Interviewer: The target is a DUF4275 family protein from Capnocytophaga, or possibly one domain of it.

Target sequence: MAKKKRTWTSLRTEIAQLVVQLQISSEDFRPLGIDEWKVVETQIYKTFCKHQRGRYYWLWEDFSQEVVAFVPPHNPENYLTELIDAQEEIFFIFTESQNDKFWFYEGRITPVLSLIGELRHYDEFYFVSKKYEWLIAINHHDALIATGSKTEALKSIIS

Starting minibinder: HEAVEHLRTLFRRWLENNRDRDPELRARSFARFAESAVRFFRRQGVSPEEIRAVVERYSRLVAQ

Computed backbone of the complex, before any changes:
């Protein structure tokens, strides 16, 4: 019996391939394990969202705290180094289409910018403080969105 | 085949999700999205002709 192969690469596989191609160190960017991402997901919903469970395809529509949003004139990822300290370890959430799983990673923002630039055909990116103090999103409208303690920083960029 | 259908679905859903945006912002975002998608589907082995056909179709729809 012939084994039928899928004809396109999943988001998780594409990220793994790009990490190698872009020479991103595992010290700077690495996936979370199965039990780690569940805890992170639970905390994100608890801290930032109106609903604790649900298939909110666009998580940014369900934020419970103040939201500041801006559609920048340039690539939205170019602003991330103004918002996120280069040395801060954060969580990354990458999403794949409207029936997506969330794929969870951790690391530092600056090495990951080139990776984000290769993934603009996907819907959304989330960047989260490991202390759950702030969350920043780039959505499928190229909007840069902040909630939590980074709302004032984003307001300053807008003005 | 399956990759070509994924290509079409990706562009259709993008347009559905961006239809009501300001036309200039929509066109700019489409260019960024399409550039990235072209690189991806080329790597997946979708023919350049099929990719171009989809990109051209949706470029016209985005411009309306």
């Amino acid at each position: 019996m012939a084994k039928k192969k899928r004809t396109w690469t999943s988001l998780r596989t594409e990220i793994a391939q790009l990490v190698v191609q872009l020479q991103i160190s595992s010290e700077d960017f690495r996936p979370l394990g199965i039990d780690e991402w569940k805890v992170v997901e639970t905390q994100i919903y608890k801290t930032f969202c109106k609903h604790q469970r649900g298939r909110y395809y666009w998580l940014w529509e369900d934020f419970s705290q103040e939201v500041v949003a801006f559609v920048p004139p340039h690539n939205p990822e170019n602003y991330l180094t103004e918002l996120i300290d280069a040395q801060e370890e954060i969580f990354f959430i990458f999403t794949e289409s409207q029936n997506d799983k969330f794929w969870f990673y951790e690391g530092r923002i600056t090495p990951v910018l080139s990776l984000i630039g290769e993934l603009r055909h996907y819907d959304e990116f989330y960047f989260v403080s490991k202390k759950y103090e702030w969350l920043i999103a780039i959505n499928h409208h190229d909007a840069l969105i902040a909630t939590g303690s980074k709302t004032e920083a984003l307001k300053s960029i807008i003005s | 085949h399956e990759a070509v259908e994924h290509l079409r679905t990706l562009f259709r859903r993008w347009l559905e999700n961006n239809r009501d945006r300001d036309p200039e912002l929509r066109a700019r975002s489409f260019a960024r999205f399409a550039e990235s998608a072209v690189r991806f589907f080329r790597r997946q082995g979708v023919s350049p002709e099929e990719i171009r056909a989809v990109v051209e179709r949706y470029s016209r729809l985005v411009a309306q």

Designer: All the structures and binding effects here are computed predictions, not measurements.

Interviewer: Suppose the binder takes Asn17→Val, Arg39→Asn, Phe40→Ser and Arg43→Asn together. What happens to binding?

Designer: Predicted binding falls sharply, and no reliable bound structure emerges. In the starting design, Arg39 and Arg43 on the second helix form salt bridges with the target's Glu118 and Glu14, which short, neutral asparagines cannot reproduce. Phe40 rests against the target's Thr9, Glu14 and His121, and Asn17 against its Trp58 and His140. Losing the charges is a plausible cause, but no replacement is isolated. The starting design remains the current lead.

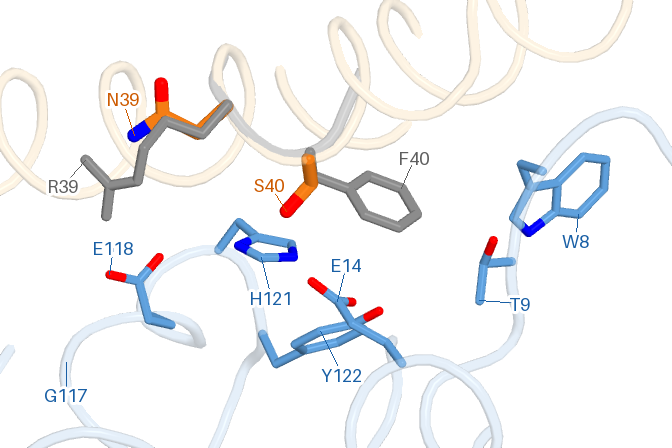
Phe40→Ser and Arg39→Asn laid onto the earlier pose near the target's Glu14, Glu118 and His121, with old side chains gray, new ones orange and target residues blue. The close-ups each come from a single predicted structure, whose polar contacts are dashed; the text goes by what most predictions agree on, which may be fewer bonds.

Interviewer: Is the variant with His6→Tyr, Asn17→Leu, Phe40→Thr and Phe41→Leu worth pursuing for binding?

Designer: Yes, it is predicted to bind better, and it becomes the current lead. On the first helix, His6 only leans on the target's Trp8, whereas Tyr6 lies against its Ser10 and Tyr122 and hydrogen-bonds to Glu96 and Tyr122. Tyrosine offers both a broad ring and a polar tip. Leu17 keeps the contact with the target's Trp58 and His140, Thr40 trades packing for a hydrogen bond to its Glu14, and position 41 has no lasting target contact either way. The credit belongs to the set.

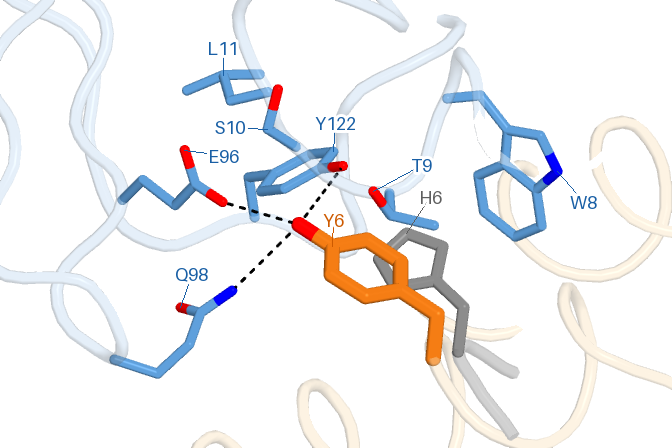
His6→Tyr, with the old binder laid onto the new pose, near the target's Trp8, Ser10, Glu96 and Tyr122.

Interviewer: Tell me whether Arg28→Ile gains or loses affinity for the target.

Designer: It loses a great deal of predicted affinity, so it is dropped. Arg28, on the second helix, only grazes the target's Pro72 and Pro73, and isoleucine makes no persistent contact. Elsewhere, the binder's Tyr6 loses its bond to the target's Glu96, and its Leu7 and Leu10 leave His121 and Tyr122, though other contacts form. That suggests a shifted fit; the local contacts don't explain so large a loss.

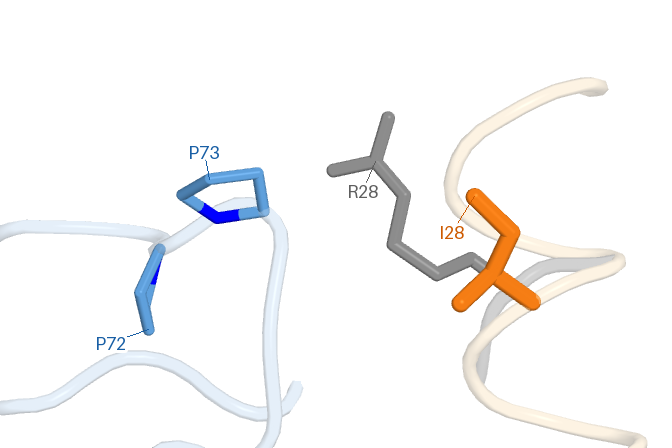
Arg28→Ile beside the target's Pro72 and Pro73.

Interviewer: Does combining Tyr6→Asn, Leu10→Phe, Leu17→Asn and Leu25→Pro outperform the current lead at binding?

Designer: No, it is predicted to underperform badly, with no dependable placement on the target. The binder gives up the Tyr6 ring and enlarges Leu10, both of which touch the target's Tyr122 in the lead. Position 17 returns to its starting asparagine, and proline might disturb the second helix where Leu25 skims the target's Val71. These effects can't be separated, and none of the replacements is kept.

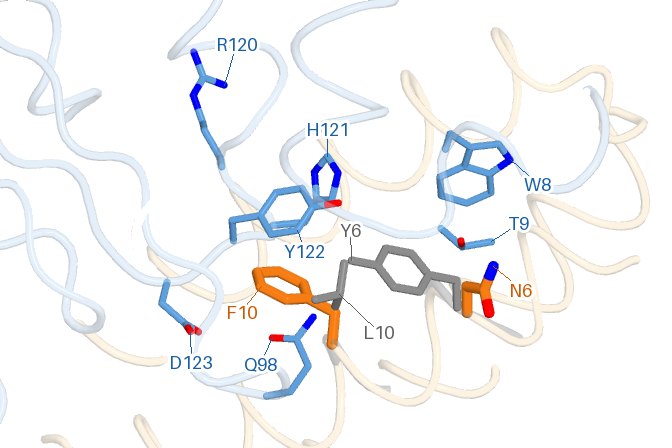
Tyr6→Asn and Leu10→Phe laid onto the earlier pose near the target's Trp8, Gln98, His121 and Tyr122.

Interviewer: How should Ala37→Leu rank against the current lead in binding?

Designer: Below it in the predictions, so alanine stays. Either side chain only brushes the target's His121 from the second helix, so the extra bulk adds no real packing. The binder's Arg32 loses contact with the target's Pro76, while new hydrogen bonds appear elsewhere. The contacts give no clear reason for the decline.

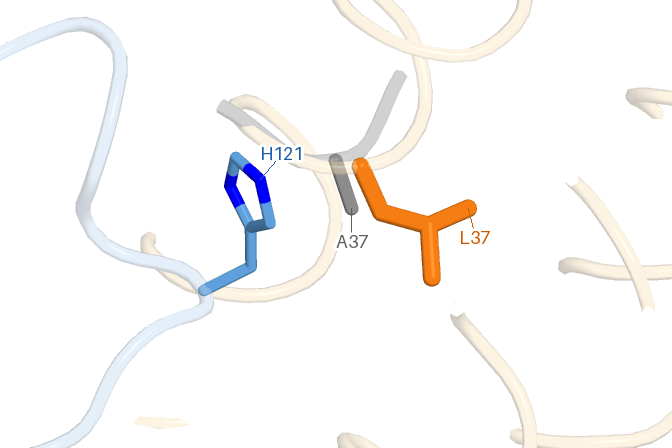
Ala37→Leu beside the target's His121.

Interviewer: Say we introduce Leu7→Ile and Thr40→Ala. What happens to binding?

Designer: Predicted binding increases, and this becomes the current lead. Ile7, on the first helix, retains leucine's contact with the target's His121 and adds Trp8. Ala40 gives up threonine's hydrogen bond to the target's Glu14 but settles against those same rings. Nonpolar contact from both helices may suit this aromatic patch, although neither replacement can take the credit alone. The binder's Gln44 also gains a hydrogen bond to the target's Gln17.

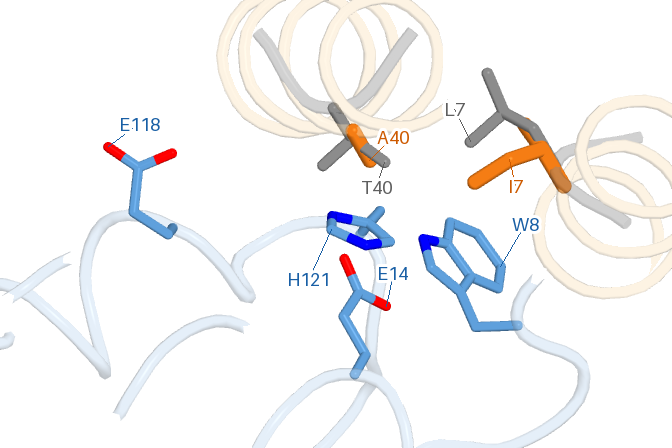
Thr40→Ala and Leu7→Ile near the target's Trp8, Glu14 and His121.

Interviewer: Is Arg32→Ile worth pursuing for binding?

Designer: No, it is predicted to bind far worse, without a trustworthy bound arrangement. From the second helix, Arg32 forms a salt bridge with the target's Asp142 and hydrogen-bonds to its Asn75 and the backbone of His74. Isoleucine's side chain can do none of that. The arginine stays, its polar contacts apparently outweighing its closeness to the target's positively charged Arg120.

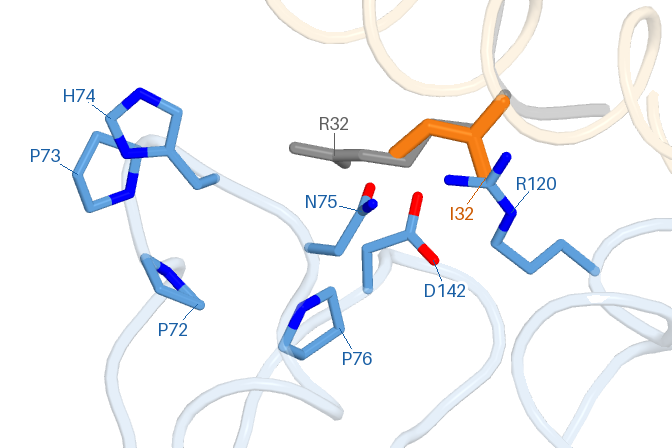
Arg32→Ile laid onto the earlier pose near the target's His74, Asn75, Arg120 and Asp142.

Interviewer: Does pairing Arg21→Asn with Ser36→Ile gain or lose affinity?

Designer: It loses heavily in predicted affinity, and the pose becomes uncertain. Arg21, in the binder's loop, lies along the target's His141 and bonds to its backbone. Ser36, on the second helix, hydrogen-bonds to the backbone of the target's Glu118, Arg120 and His121. Isoleucine has no hydroxyl and may crowd that close approach, while asparagine may fall short of His141. Either could be responsible, and both are dropped.

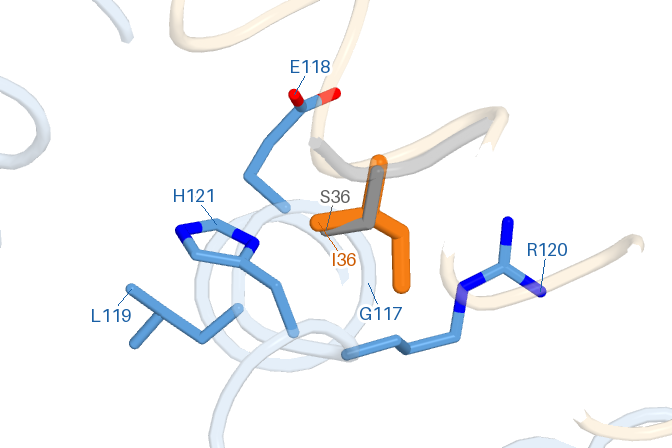
Ser36→Ile laid onto the earlier pose near the target's Glu118, Arg120 and His121.

Interviewer: Does Ala40→Val outperform the current lead?

Designer: No, its computed binding is much poorer, and it has no convincing docked position. Ala40 sits against the target's Trp8 and His121, where a branched side chain might fit awkwardly. Size alone isn't the explanation, since earlier designs accommodate phenylalanine and threonine here. The preference may depend on neighbors such as the binder's Ile7. Alanine stays.

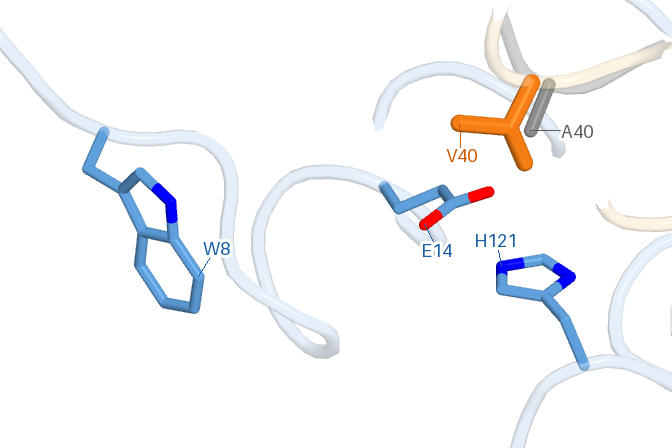
Ala40→Val near the target's Trp8, Glu14 and His121.

Interviewer: Where should Arg39→Leu rank against the current lead?

Designer: Far below it in predicted binding, with no well-defined complex. Arg39 lies against the target's Glu118, pairs with its charge and hydrogen-bonds to the backbone of Gly117. Leucine could supply some packing but neither polar interaction. This acidic spot seems to need a long, positive partner, so arginine is retained.

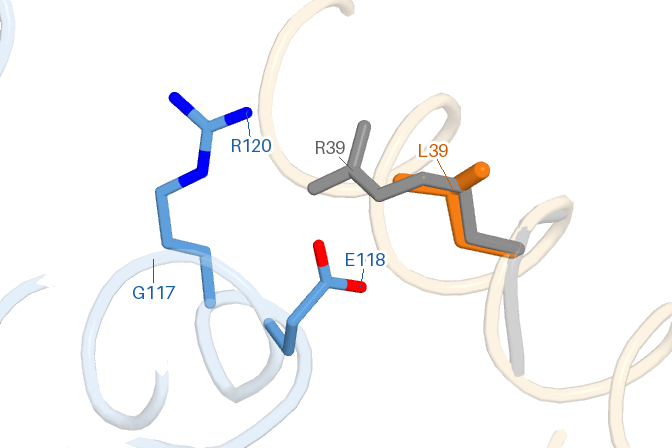
Arg39→Leu laid onto the earlier pose near the target's Gly117, Glu118 and Arg120.

Interviewer: What happens to binding if we introduce Ser29→His?

Designer: Binding is predicted to increase, making this the current lead. Ser29, on the second helix, hydrogen-bonds to the target's Asp142. Histidine gives up that bond but rests against both His141 and Asp142, so covering more of this target loop may be worth more. The binder's Arg32 also no longer sits close to the like charge of the target's Arg120, which could help, though the binder's Ala40 loses touch with His121.

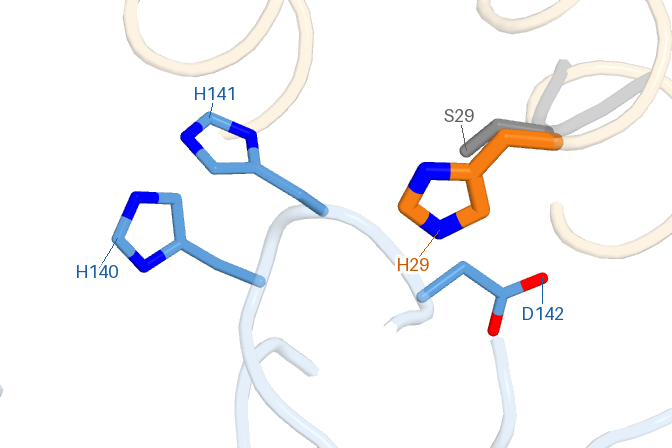
Ser29→His near the target's His140, His141 and Asp142.

Interviewer: Is Arg43→Lys worth pursuing?

Designer: No, predicted binding is much worse, and no credible pose is found. Arg43 forms salt bridges with the target's Glu14 and Glu118 and leans on its Leu18. Lysine keeps the charge, but its compact amino group is probably less able to span those glutamates than arginine's broad, flat tip. Arginine stays.

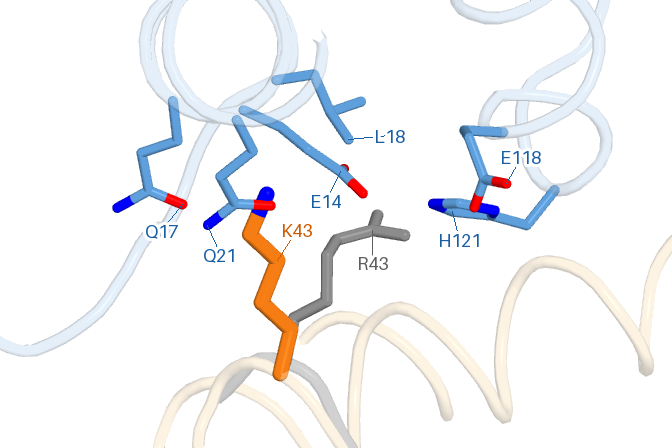
Arg43→Lys laid onto the earlier pose near the target's Glu14, Leu18 and Glu118.

Interviewer: Tell me whether Arg21→Pro gains or loses affinity.

Designer: It suffers a large predicted loss and is set aside. Arginine's packing and hydrogen bond at the target's His141 disappear, and proline offers no stable contact in return. The binder's Asn18 also loses its bond to the backbone of the target's His140, and its Arg13 leaves Gln98. Proline's rigidity may reshape the binder's loop, on top of removing the side chain that reaches the target.

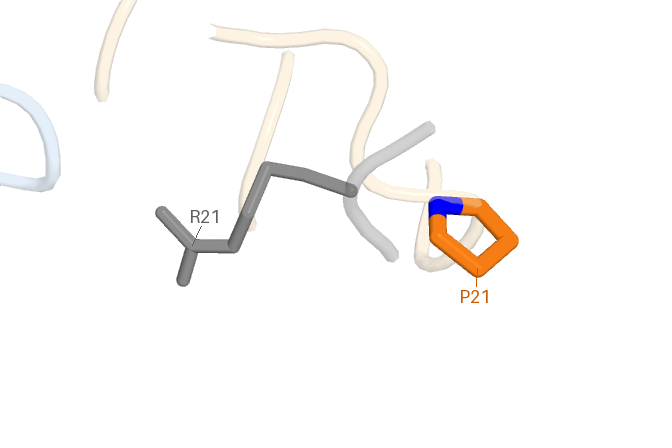
Arg21→Pro, with the old binder laid onto the new pose and no target residue near enough to be drawn.

Interviewer: Does the variant with Glu2→Met, Leu17→Trp, Leu25→Phe and Phe33→Tyr outperform the current lead?

Designer: No, it is predicted to underperform by a wide margin, so the lead stands. The new rings do add contacts with the target: Trp17 reaches Asp123, Phe25 presses on Val71, and Tyr33 touches Arg120 and bonds to the His121 backbone. But Met2 lacks glutamate's hydrogen bond to the target's Thr7, and the binder's Tyr6 loses its packing on Ser10 and its bonds to Gln98 and Tyr122. The set may be unseating the first helix.

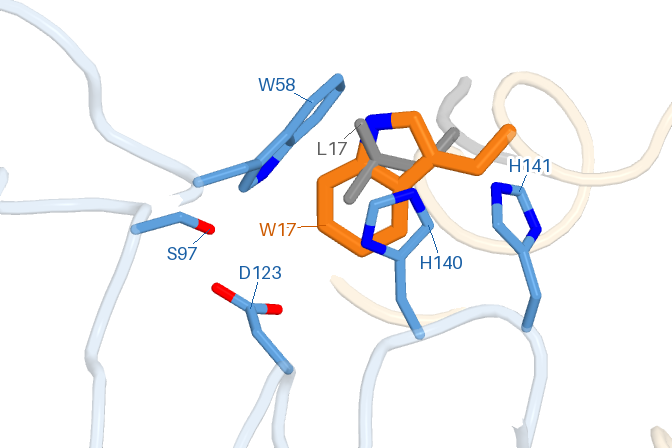
Leu17→Trp near the target's Trp58, Asp123 and His140.

Interviewer: How should Arg32→Asn be ranked against the current lead?

Designer: Below it for predicted binding, so it isn't kept. Asparagine still hydrogen-bonds to the target's Asp142, but the salt bridge is gone, along with the bonds to Asn75 and the backbone of Pro73 and His74. Together with the isoleucine variant, this suggests that a polar group preserves part of the role, while arginine's length and charge let it engage both target loops.

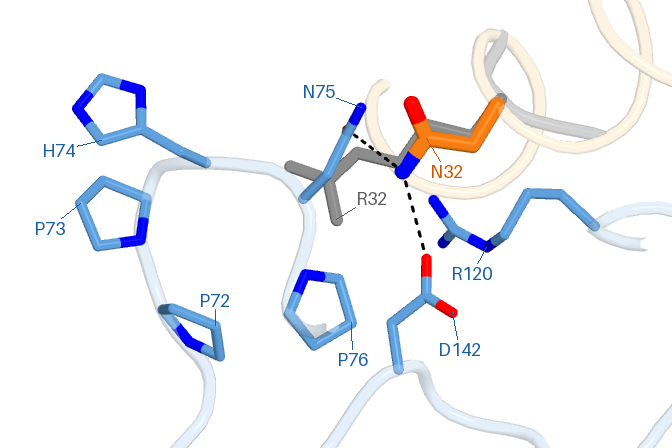
Arg32→Asn near the target's Pro73, His74, Asn75 and Asp142.

Interviewer: Suppose we make Tyr6→Trp and Phe33→Leu. What happens to binding?

Designer: Predicted binding drops steeply, leaving the placement unresolved. In the lead, Tyr6 nestles against the target's Trp8, Thr9, Ser10 and Tyr122 and hydrogen-bonds to Glu96, Gln98 and Tyr122. Tryptophan is bulkier and lacks the hydroxyl, while Leu33 removes the ring that meets the target's His121. Either change could matter, and neither is carried forward.

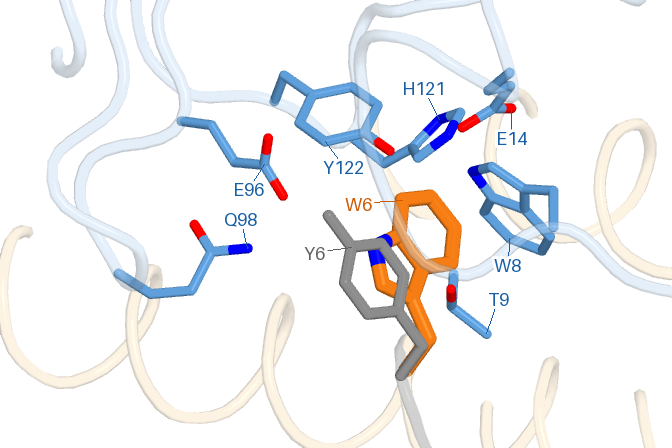
Tyr6→Trp laid onto the earlier pose near the target's Trp8, Glu96, Gln98 and Tyr122.

Interviewer: Is the combination of Tyr6→Phe, Arg21→Ala, Ala37→Met and Gln44→Glu worth pursuing?

Designer: No, it is predicted to bind far worse, and its structure on the target is unreliable. Phe6 keeps the ring without the hydroxyl, Ala21 likely cannot reach the target's His141, and Met37 adds bulk near its His121. Glu44 puts a negative charge where glutamine touches the target's Trp8 and bonds to Gln17. This doesn't isolate the value of the hydroxyl. The lead is unchanged.

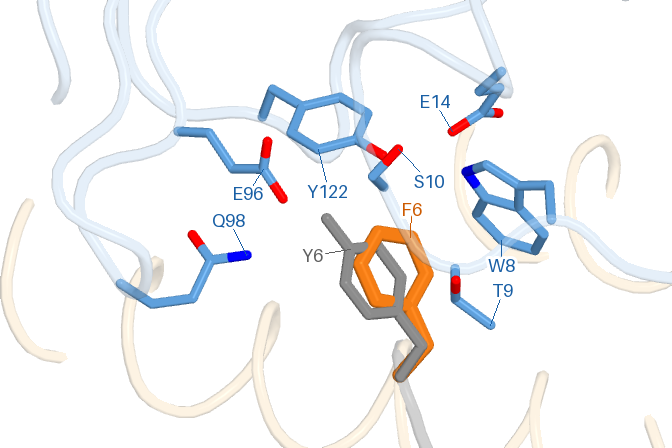
Tyr6→Phe laid onto the earlier pose near the target's Trp8, Glu96, Gln98 and Tyr122.

Interviewer: Does Ala40→Glu gain or lose affinity?

Designer: It loses much of its predicted affinity, with no secure pose, so alanine remains. Ala40 provides a small nonpolar contact with the target's Trp8. Glutamate would bring a negative charge close to the target's Glu14, so repulsion is plausible. Since neutral valine also fares badly, fit probably matters as well.

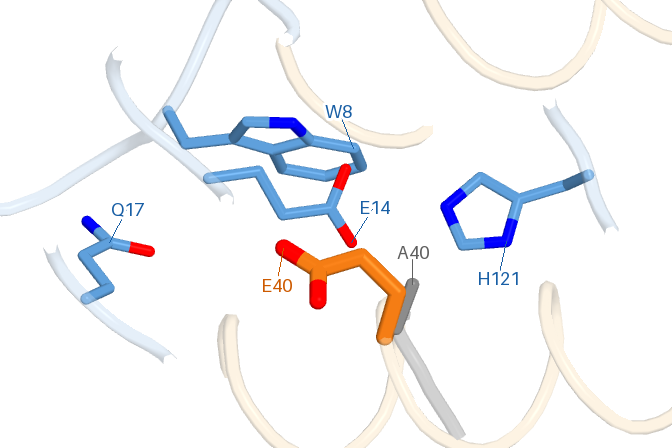
Ala40→Glu laid onto the earlier pose near the target's Trp8, Glu14, Gln17 and His121.

Interviewer: Does the variant with Arg32→Lys, Phe33→Leu, Ser36→Asp and Gln44→Thr outperform the current lead?

Designer: No, it falls far behind in predicted binding and yields no believable complex. Lys32 may not reproduce arginine's bonds around the target's Asn75 and Asp142, and Leu33 loses the ring beside its His121. Asp36 places a negative charge where serine bonds to the target's backbone, and Thr44 may be too short to reach its Gln17. The blame can't be assigned, and the lead stands.

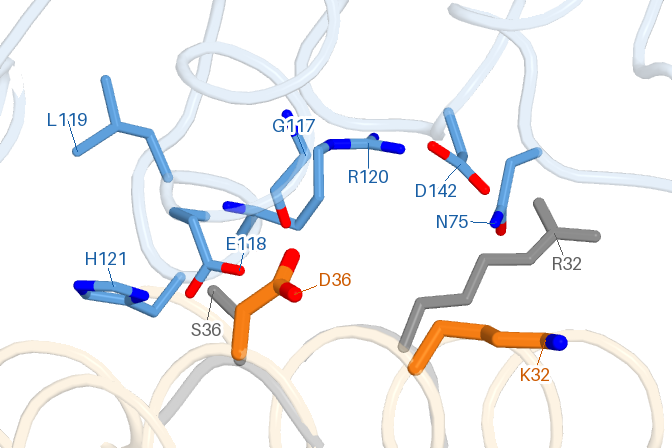
Arg32→Lys and Ser36→Asp laid onto the earlier pose near the target's Asn75, Glu118, His121 and Asp142.

Interviewer: Which design is best overall?

Designer: The one reached with Ser29→His, which also carries His6→Tyr, Leu7→Ile, Asn17→Leu, Phe40→Ala and Phe41→Leu. It is predicted to bind far better than the start, with a confidently modelled interface.

Its sequence is: HEAVEYIRTLFRRWLELNRDRDPELRARHFARFAESAVRALRRQGVSPEEIRAVVERYSRLVAQ

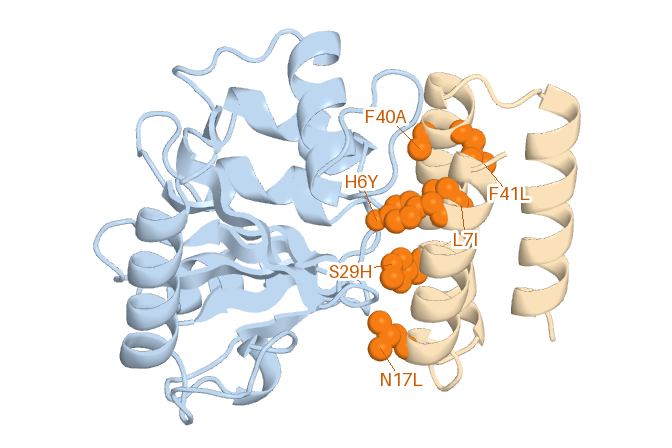
The final complex, with the target pale blue, the binder pale orange and side chains that differ from the start as orange spheres.

Interviewer: What does this target want from a binder?

Designer: The predictions favor arginines on the binder's second helix: Arg32 for the target's Asp142 and the loop from Pro73 to Asn75, Arg39 for Glu118, and Arg43 for Glu14 and Glu118. They also favor His29 and Arg21 against the target's His141, and a small Ala40 by its Trp8. Each of these is supported by a single replacement.

The evidence is less direct for residues changed only in groups. The favored design uses Tyr6 for packing and hydrogen bonds around the target's Glu96, Gln98 and Tyr122, nonpolar Ile7, Leu10, Leu17 and Phe33 against the target's aromatic rings, and the small hydroxyl of Ser36 against its backbone near His121.

In the binder, the predictions argue against replacing those arginines, even with lysine at 43, and against proline at 21, leucine at 37, and valine or glutamate at 40. They also favor keeping Arg28, although it hardly meets the target.